Side-chain choices for a nanobody against a bacterial Smr domain-containing protein

The starting design is a 118-residue nanobody that lays its CDR2 loop against a helix of the target, a bacterial Smr domain-containing protein, and runs CDR3 along a neighbouring strand. All structures and binding effects here are model predictions, so experiments might show something different.

Target sequence: MNKYAQTPQATLDLHQHTQHQARAAVRAFLSESEHAGYNLVRIIVGRGIHSKEGPVLGDAVRALLRDADYEFRDAKIGEGAEGAIDVKL

Starting design: QLQLVESGGGLVQAGGSLRLSCTASGSSPTMGWFRQGPGKEREFVASIFSSGGNTYYADSVKGRFTISRDNAKNTLYLQMNSLKSEDTAVYYCAASRVFNTYGNFDHWGKGTRVTVSS

Here is the predicted structure of the unmutated complex.
């Protein structure tokens, strides 16, 4: 069995989601990913460029992942234009 | 190349029902329906994850429309009940290479026209 998945096997894009929508989407995405047997997945949270209150979506996702005891790390997409979180499953 | 072919559009009386289908040449993490009414921008209608259990709807169609998929047939459905004149639009099947509930999709069908008469 390959112990290292260097490329995410599935990606969730949370652009244009409210915090409420994002929480529901993340839970659904992680459930789908676990049933698929994936080991590394990516959640794109954006940088809050279109938010007047700053990039709070990433913080909400990190809190959800932490509370559910998932292992995760921050990632950058492109030249750092997009915020993402990689989740080990 | 993922191919999407819609069918099931037509003329229907207000209050009536219609079921749209979209046959896909392969599977995709998210599929959905969008529509474009006369003189309007394309708008989101509904989306569904590959498992078939996670669905999302625009407020204007909640309770009237149901999205579903048959993964064995690679087919997406939109059941439209209690149709109103404002539901008149070209309906597009769409698919995304990533999971998302709302947002940009990567692949699009050519659309099927739905006309709701008073």
């Amino acid at each position: 069995m390959n112990k290292y998945a260097q490329t995410p096997q599935a990606t969730l894009d949370l652009h244009q989601h409210t915090q409420h929508q994002a929480r529901a989407a993340v839970r659904a995405f992680l459930s789908e990913s676990e049933h698929a047997g994936y080991n590394l997945v990516r959640i794109i949270v954006g940088r809050g460029i279109h938010s007047k209150e700053g990039p709070v979506l990433g913080d909400a996702v990190r809190a959800l992942l932490r509370d559910a005891d998932y292992e995760f790390r921050d990632a950058k997409i492109g030249e750092g234009a997009e915020g993402a979180i990689d989740v080990k499953l | 190349q993922l191919q999407l072919v819609e069918s099931g559009g037509g003329l229907v009386q207000a209050g009536g029902s219609l079921r749209l289908s979209c046959t896909a040449s392969g599977s995709s993490p998210t599929m959905g329906w969008f529509r474009q009414g006369p003189g309007k921008e394309r708008e989101f209608v509904a989306s569904i994850f590959s498992s078939g259990g996670n669905t999302y709807y625009a407020d204007s169609v909640k309770g009237r429309f149901t999205i579903s998929r048959d993964n064995a047939k690679n087919t997406l459905y939109l059941q439209m009940n209690s149709l109103k004149s404002e539901d008149t639009a070209v309906y597009y099947c769409a698919a995304s290479r990533v999971f998302n509930t709302y947002g940009n999709f990567d692949h699009w069908g050519k659309g099927t026209r739905v006309t709701v008469s008073s």

Numbering is sequential along each chain, without an antibody scheme. In CDR2, F49 rests on target A28 and E32, while binder S50, S51 and N54 hydrogen-bond to that glutamate. In CDR3, F99 pairs its backbone with target T11 and D13 and sets its ring among target A10, L12, F29 and E32. Nearby, binder V98 lies against target T11, and binder T101 hydrogen-bonds to target H17. Every substitution is in the binder, and each variant is compared with the baseline, the best design so far.

1. One would expect the S50V variant to bind more weakly than the starting design. Valine lacks the hydroxyl that serine offers to target E32, and the model cannot place the variant reliably. The lost hydrogen bond may matter in this starting context, although that does not establish a general need for serine here. S50 stays.

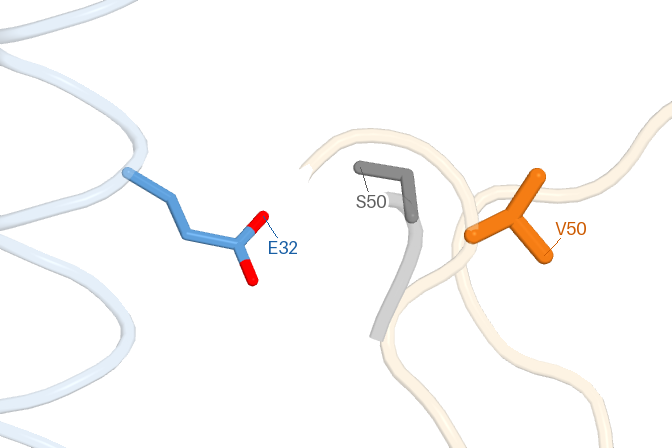
S50V beside target E32, with the old side chain in gray, the new one in orange and target residues in blue. Only one of the repeated predictions is pictured each time, with dashes for its possible hydrogen bonds; the discussion ignores those that don't recur across predictions.

2. N100T is classed as affinity-enhancing by the prediction. Asparagine only grazes target L12 and D13, whereas threonine hydrogen-bonds to the backbone of D13. Its short, β-branched side chain suits an extended chain and plausibly secures CDR3 along the target strand. This variant becomes the baseline.

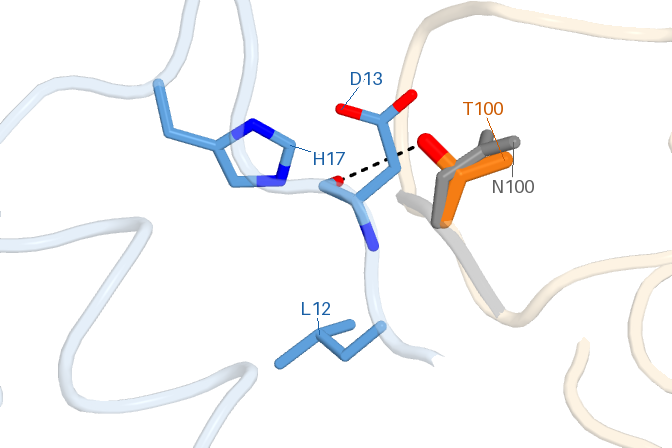
N100T with target L12, D13 and H17.

3. From what the model says, combining P29Y, F49W, S50I and T101V likely enhances binding. Binder Y29 brushes target Q9 and Y38, where proline had no steady contact. The larger ring of W49 keeps target A28 and E32 and also reaches L12, A25 and F29. I50 gives up serine's hydrogen bonds to target E32, and V101 stays against target H17 without threonine's hydrogen bond. Elsewhere, binder S51 settles against target E32, binder Y102 engages target Q16, and binder N54 leaves target A28. Broader nonpolar contact may outweigh the lost bonds, but no single substitution can take the credit. All four enter the baseline.

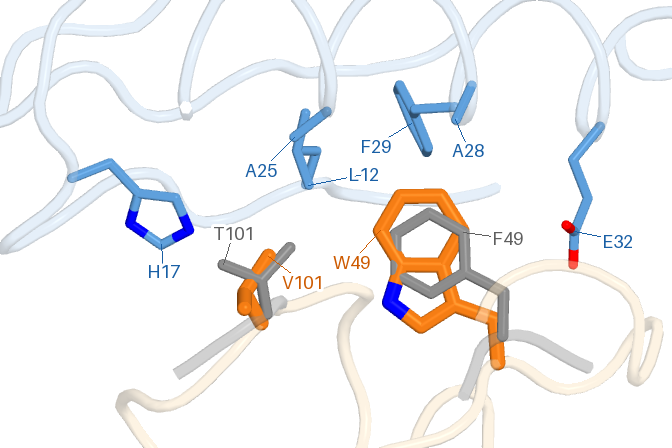
F49W and T101V with target L12, H17, A25, A28, F29 and E32.

4. The reversion W49F would be expected to bind about as tightly as the baseline. The smaller ring covers only target A28 and E32, and binder Y102 loses its hold on target Q16 and Q21. In possible compensation, binder N54 returns to target A28 and binder V101 gains a backbone hydrogen bond to target H17. Tryptophan alone therefore seems not to explain the previous gain. W49 is kept.

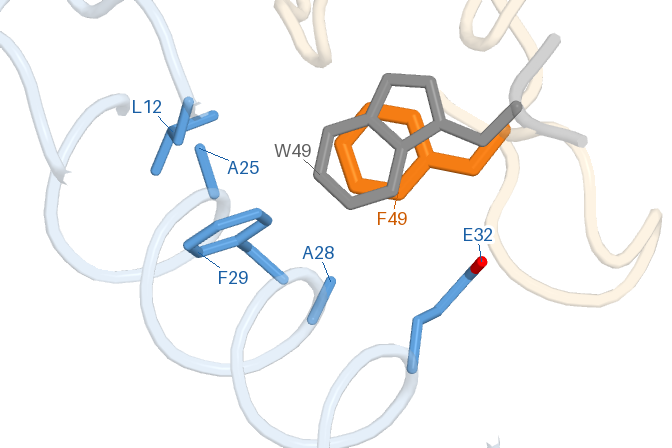
W49F with target L12, A25, A28, F29 and E32.

5. For S51H, the predicted classification is strongly affinity-reducing. Serine fits closely against target E32, bonding through both backbone and side chain. With histidine, no dependable binding arrangement emerges, suggesting that a bulky ring cannot reproduce this geometry. S51 stays.

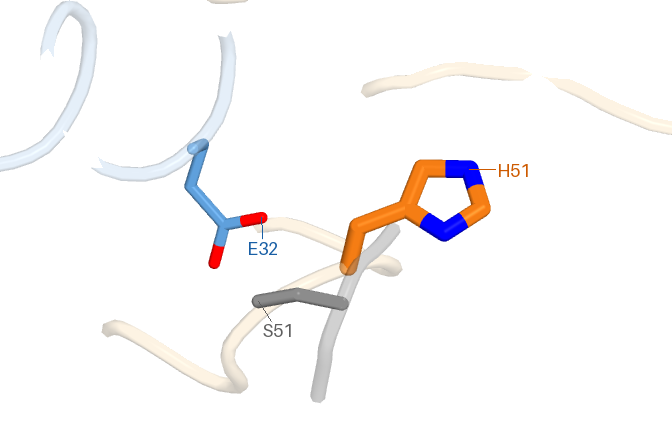
S51H beside target E32.

6. According to the model, Y102F likely has little effect on binding. Phenylalanine still lies against target Q16 and H17, but the hydrogen bonds to target Q21 and the Q16 backbone disappear. Such bonds may bring little net benefit when water can satisfy the same groups. The baseline keeps Y102.

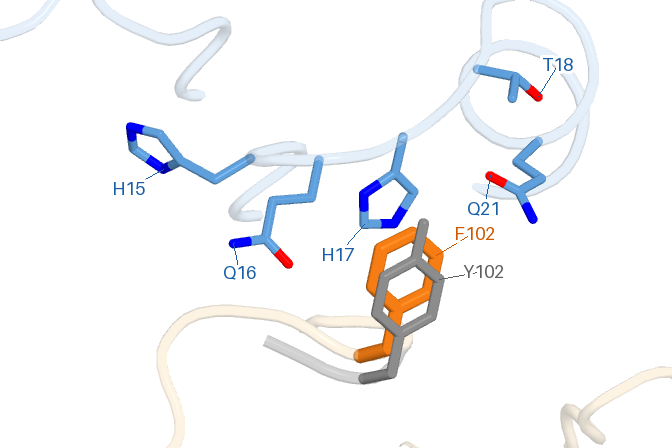
Y102F with target H15, Q16, H17, T18 and Q21.

7. One would expect V98S to bind far more weakly than the baseline. Valine sits firmly against target T11, while serine only skims T11 and D13. Binder W49 also loses target A25, and binder Y102 its bond to target Q16. The likeliest reading is that position 98 needs enough bulk to cover the strand. V98 stays.

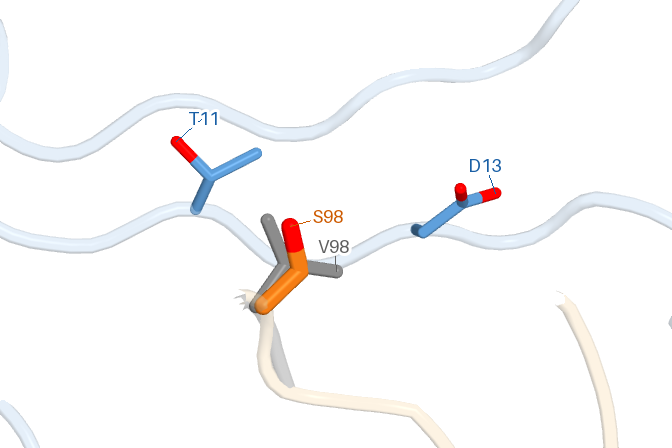
V98S with target T11 and D13.

8. V101D falls in the strongly affinity-reducing class, by prediction. Valine rests on target H17, and the aspartate variant cannot be positioned with confidence. A carboxylate is costly to strip of water and might also be repelled by target D13. V101 is retained.

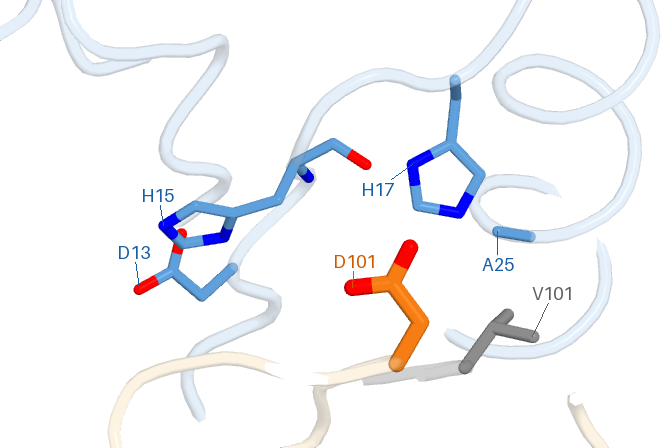
V101D with target D13, H15, H17 and A25.

9. The model indicates that W49V, I50V, F99V and N104Q together likely diminish binding greatly. The variant removes both rings that cover target L12 and F29 and alters binder N104, which hydrogen-bonds to target D13. No credible complex results. Lost aromatic bulk is a reasonable suspect, though the four effects cannot be separated. None is kept.

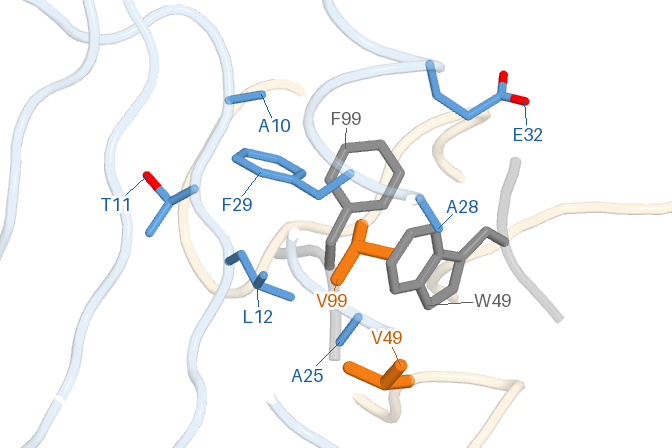
F99V and W49V with target A10, T11, L12, A25, A28, F29 and E32.

10. Compared with the baseline, Y29D would be expected to bind much more weakly. Binder Y29 touches target Q9 and Y38 only lightly, yet with aspartate the model finds no settled orientation. These faint contacts do not explain so large a loss; the new charge or a change in CDR1 shape might. Y29 stays.

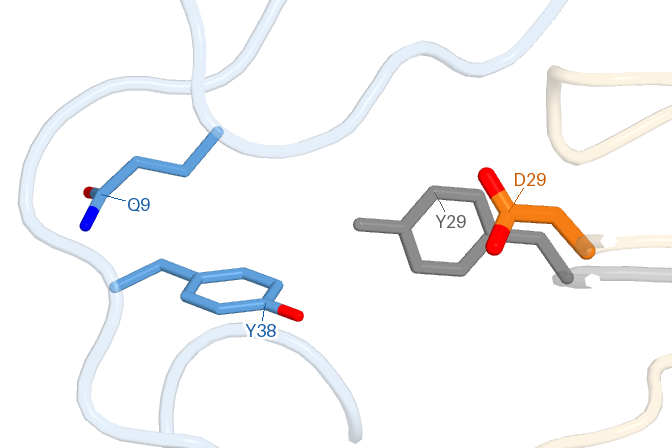
Y29D with target Q9 and Y38.

11. The variant carrying W49S, S51R, Y56R and V101M has a computed classification of strongly affinity-reducing. It removes the broad ring on the target helix, replaces a serine bonded to target E32, and changes the residues beside target A28 and H17. Its placement is uncertain and no one cause is isolated, but adding arginine near a glutamate evidently does not guarantee a useful pairing. The baseline stands.

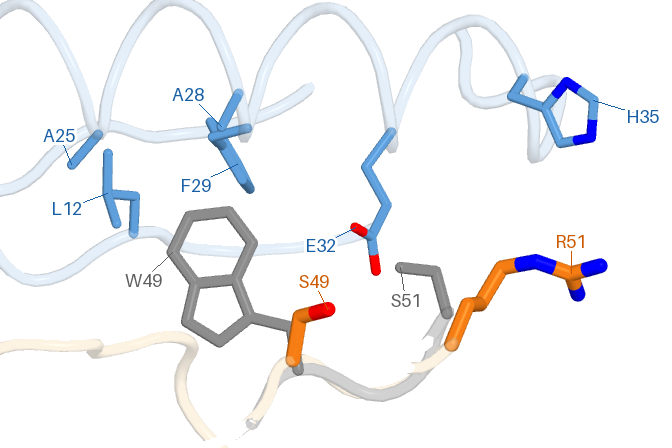
W49S and S51R, overlaid on the earlier design's pose, with target L12, A25, A28, F29, E32 and H35.

12. From what the model says, the set I50W, N54S, V101G and Y102I likely diminishes binding. W50 finds no steady partner, and S54 lacks asparagine's hydrogen bond to target E32. G101 meets target H17 through a backbone bond alone, and I102 keeps only its contact with target Q16. Binder S51 also loosens on target E32, and binder W49 leaves target A25. Several small losses may be adding up, and the set is dropped.

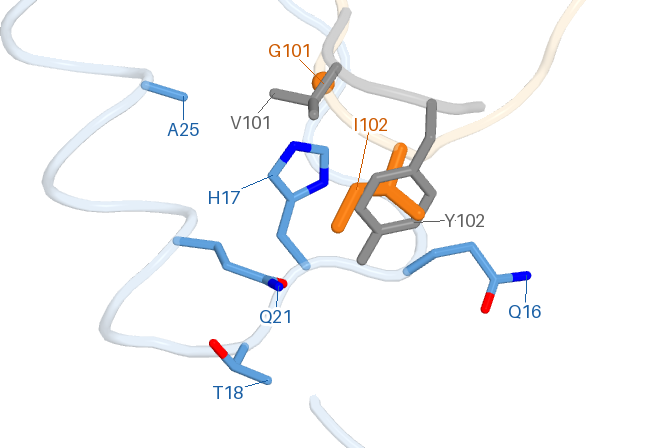
Y102I and V101G with target Q16, H17, T18, Q21 and A25.

13. With S51H, F99Q, G103L and N104H, one would expect far weaker binding than the baseline. The substitutions affect residues that contact target E32, L12, F29 and D13, as well as a binder glycine with no steady contact, and the modelled complex is unreliable. S51H is already very damaging alone, so little can be inferred about the others. None is carried forward.

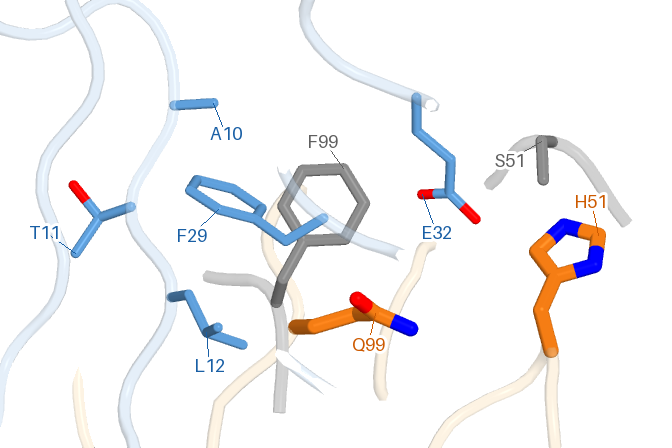
F99Q and S51H with target A10, T11, L12, F29 and E32.

14. F99I is predicted to be strongly affinity-reducing. Isoleucine preserves the backbone pairing with target T11 and D13 and still meets target L12 and F29, but no longer nestles against A10, T11 or E32. Binder S51 and Y102 also lose bonds to target E32 and Q16, respectively. Hydrophobicity alone appears insufficient, and the site probably needs the reach of a flat ring. F99 stays.

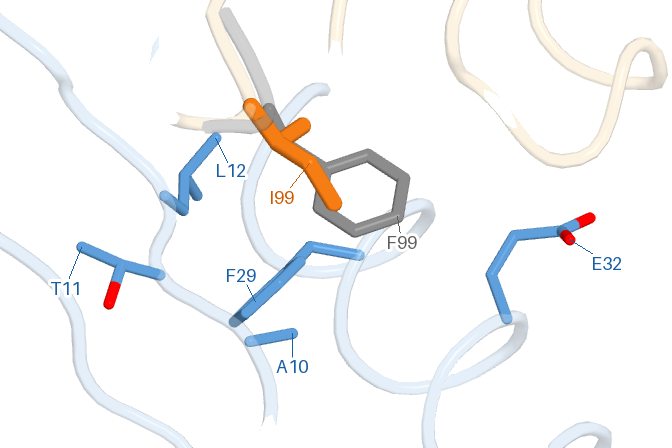
F99I with target A10, T11, L12, F29 and E32.

15. By the model's account, S51G likely diminishes binding sharply. Glycine retains none of serine's contacts with target E32. Binder F99 also parts from that glutamate, and binder Y102 loses its bond to target Q16. Since larger and smaller residues both fare badly, position 51 seems to need a hydroxyl on a compact side chain. S51 is retained.

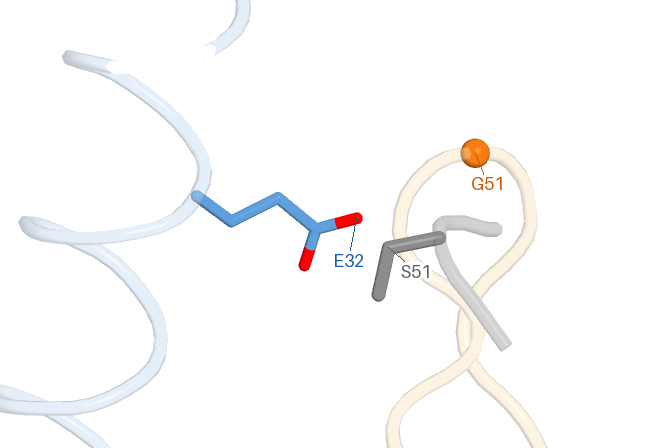
S51G beside target E32.

16. One would expect V98H to bind about as tightly as the baseline. Histidine maintains the contact with target T11 and extends to D13, while binder W49 loses target A25 and binder Y102 loses target Q16. V98S has similar secondary losses, which points to coverage of target T11 as the important difference. The baseline keeps V98.

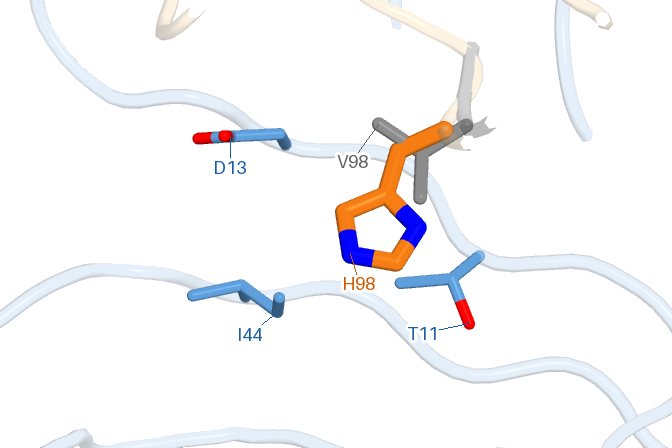
V98H with target T11, D13 and I44.

17. For Y56W, the predicted classification is affinity-enhancing. Tyrosine scarcely reaches target A28, whereas tryptophan lies against it. Alanine's small side chain leaves a shallow nonpolar surface on a helix, which the wider indole probably covers better. W56 joins the baseline.

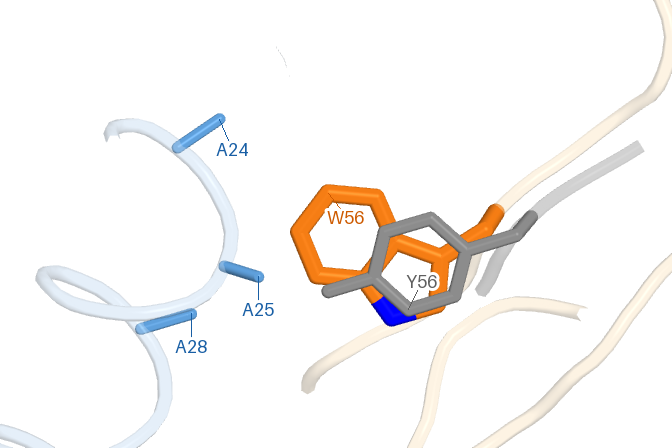
Y56W with target A24, A25 and A28.

18. The model suggests that Y29R, I50V, F99G and T100V together likely diminish binding greatly. G99 keeps the backbone pairing but none of the ring's contacts, V100 touches target D13 without threonine's hydrogen bond, and V50 has no steady contact. Target E32 gains a salt bridge from binder R29 and a backbone bond from binder G52, while binder S51 and W49 lose some contacts. Given the F99I result, the missing ring probably contributes, though it is not isolated here. The baseline stands.

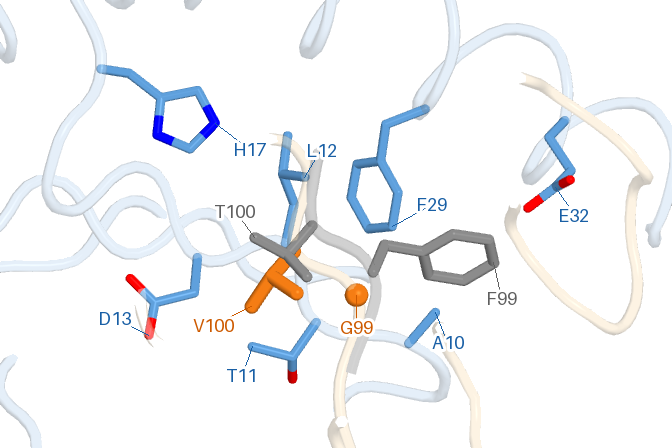
F99G and T100V with target A10, T11, L12, D13, H17, F29 and E32.

19. N104D would be expected to bind about as tightly as the baseline. Aspartate gives up the hydrogen bond to target D13 and makes only glancing contact with target H15 and R47. That bond appears dispensable, or the nearby positive charge may offset its loss. N104 stays.

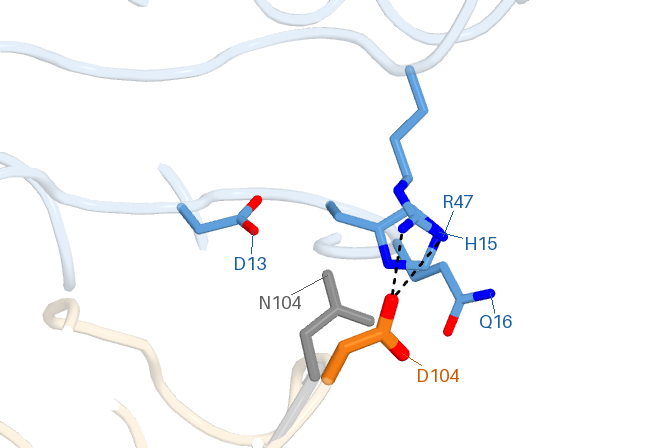
N104D with target D13, H15, Q16 and R47.

The best design overall is variant 17, which carries P29Y, F49W, S50I, Y56W, N100T and T101V. It is predicted to bind far better than the starting design, with a confidently modelled interface.

Final design: QLQLVESGGGLVQAGGSLRLSCTASGSSYTMGWFRQGPGKEREFVASIWISGGNTWYADSVKGRFTISRDNAKNTLYLQMNSLKSEDTAVYYCAASRVFTVYGNFDHWGKGTRVTVSS

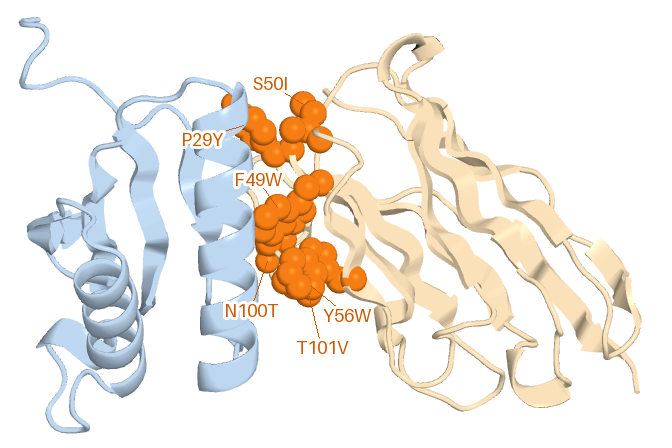
The whole final complex, with the target in pale blue, the binder in pale orange and side chains that differ from the start as orange spheres.

Against this target, the predictions favor a binder that holds the strand and the helix together. Binder F99 supplies an aromatic ring between them, and binder S51 a compact hydrogen-bonding partner for target E32, alongside binder N54. Along the strand, the preferred binder residues are threonine at 100, to bond with the target backbone, and a side chain at 98 large enough to cover target T11, such as valine or histidine. On the helix, the predictions favor tryptophan at binder position 56 and either tryptophan or phenylalanine at 49. The hydroxyl of binder Y102 and the amide of N104 appear optional. The binder changes they disfavor are aspartate at 29 or 101, serine at 98, histidine or glycine at 51, and loss of the ring at 99, even when the backbone pairing survives.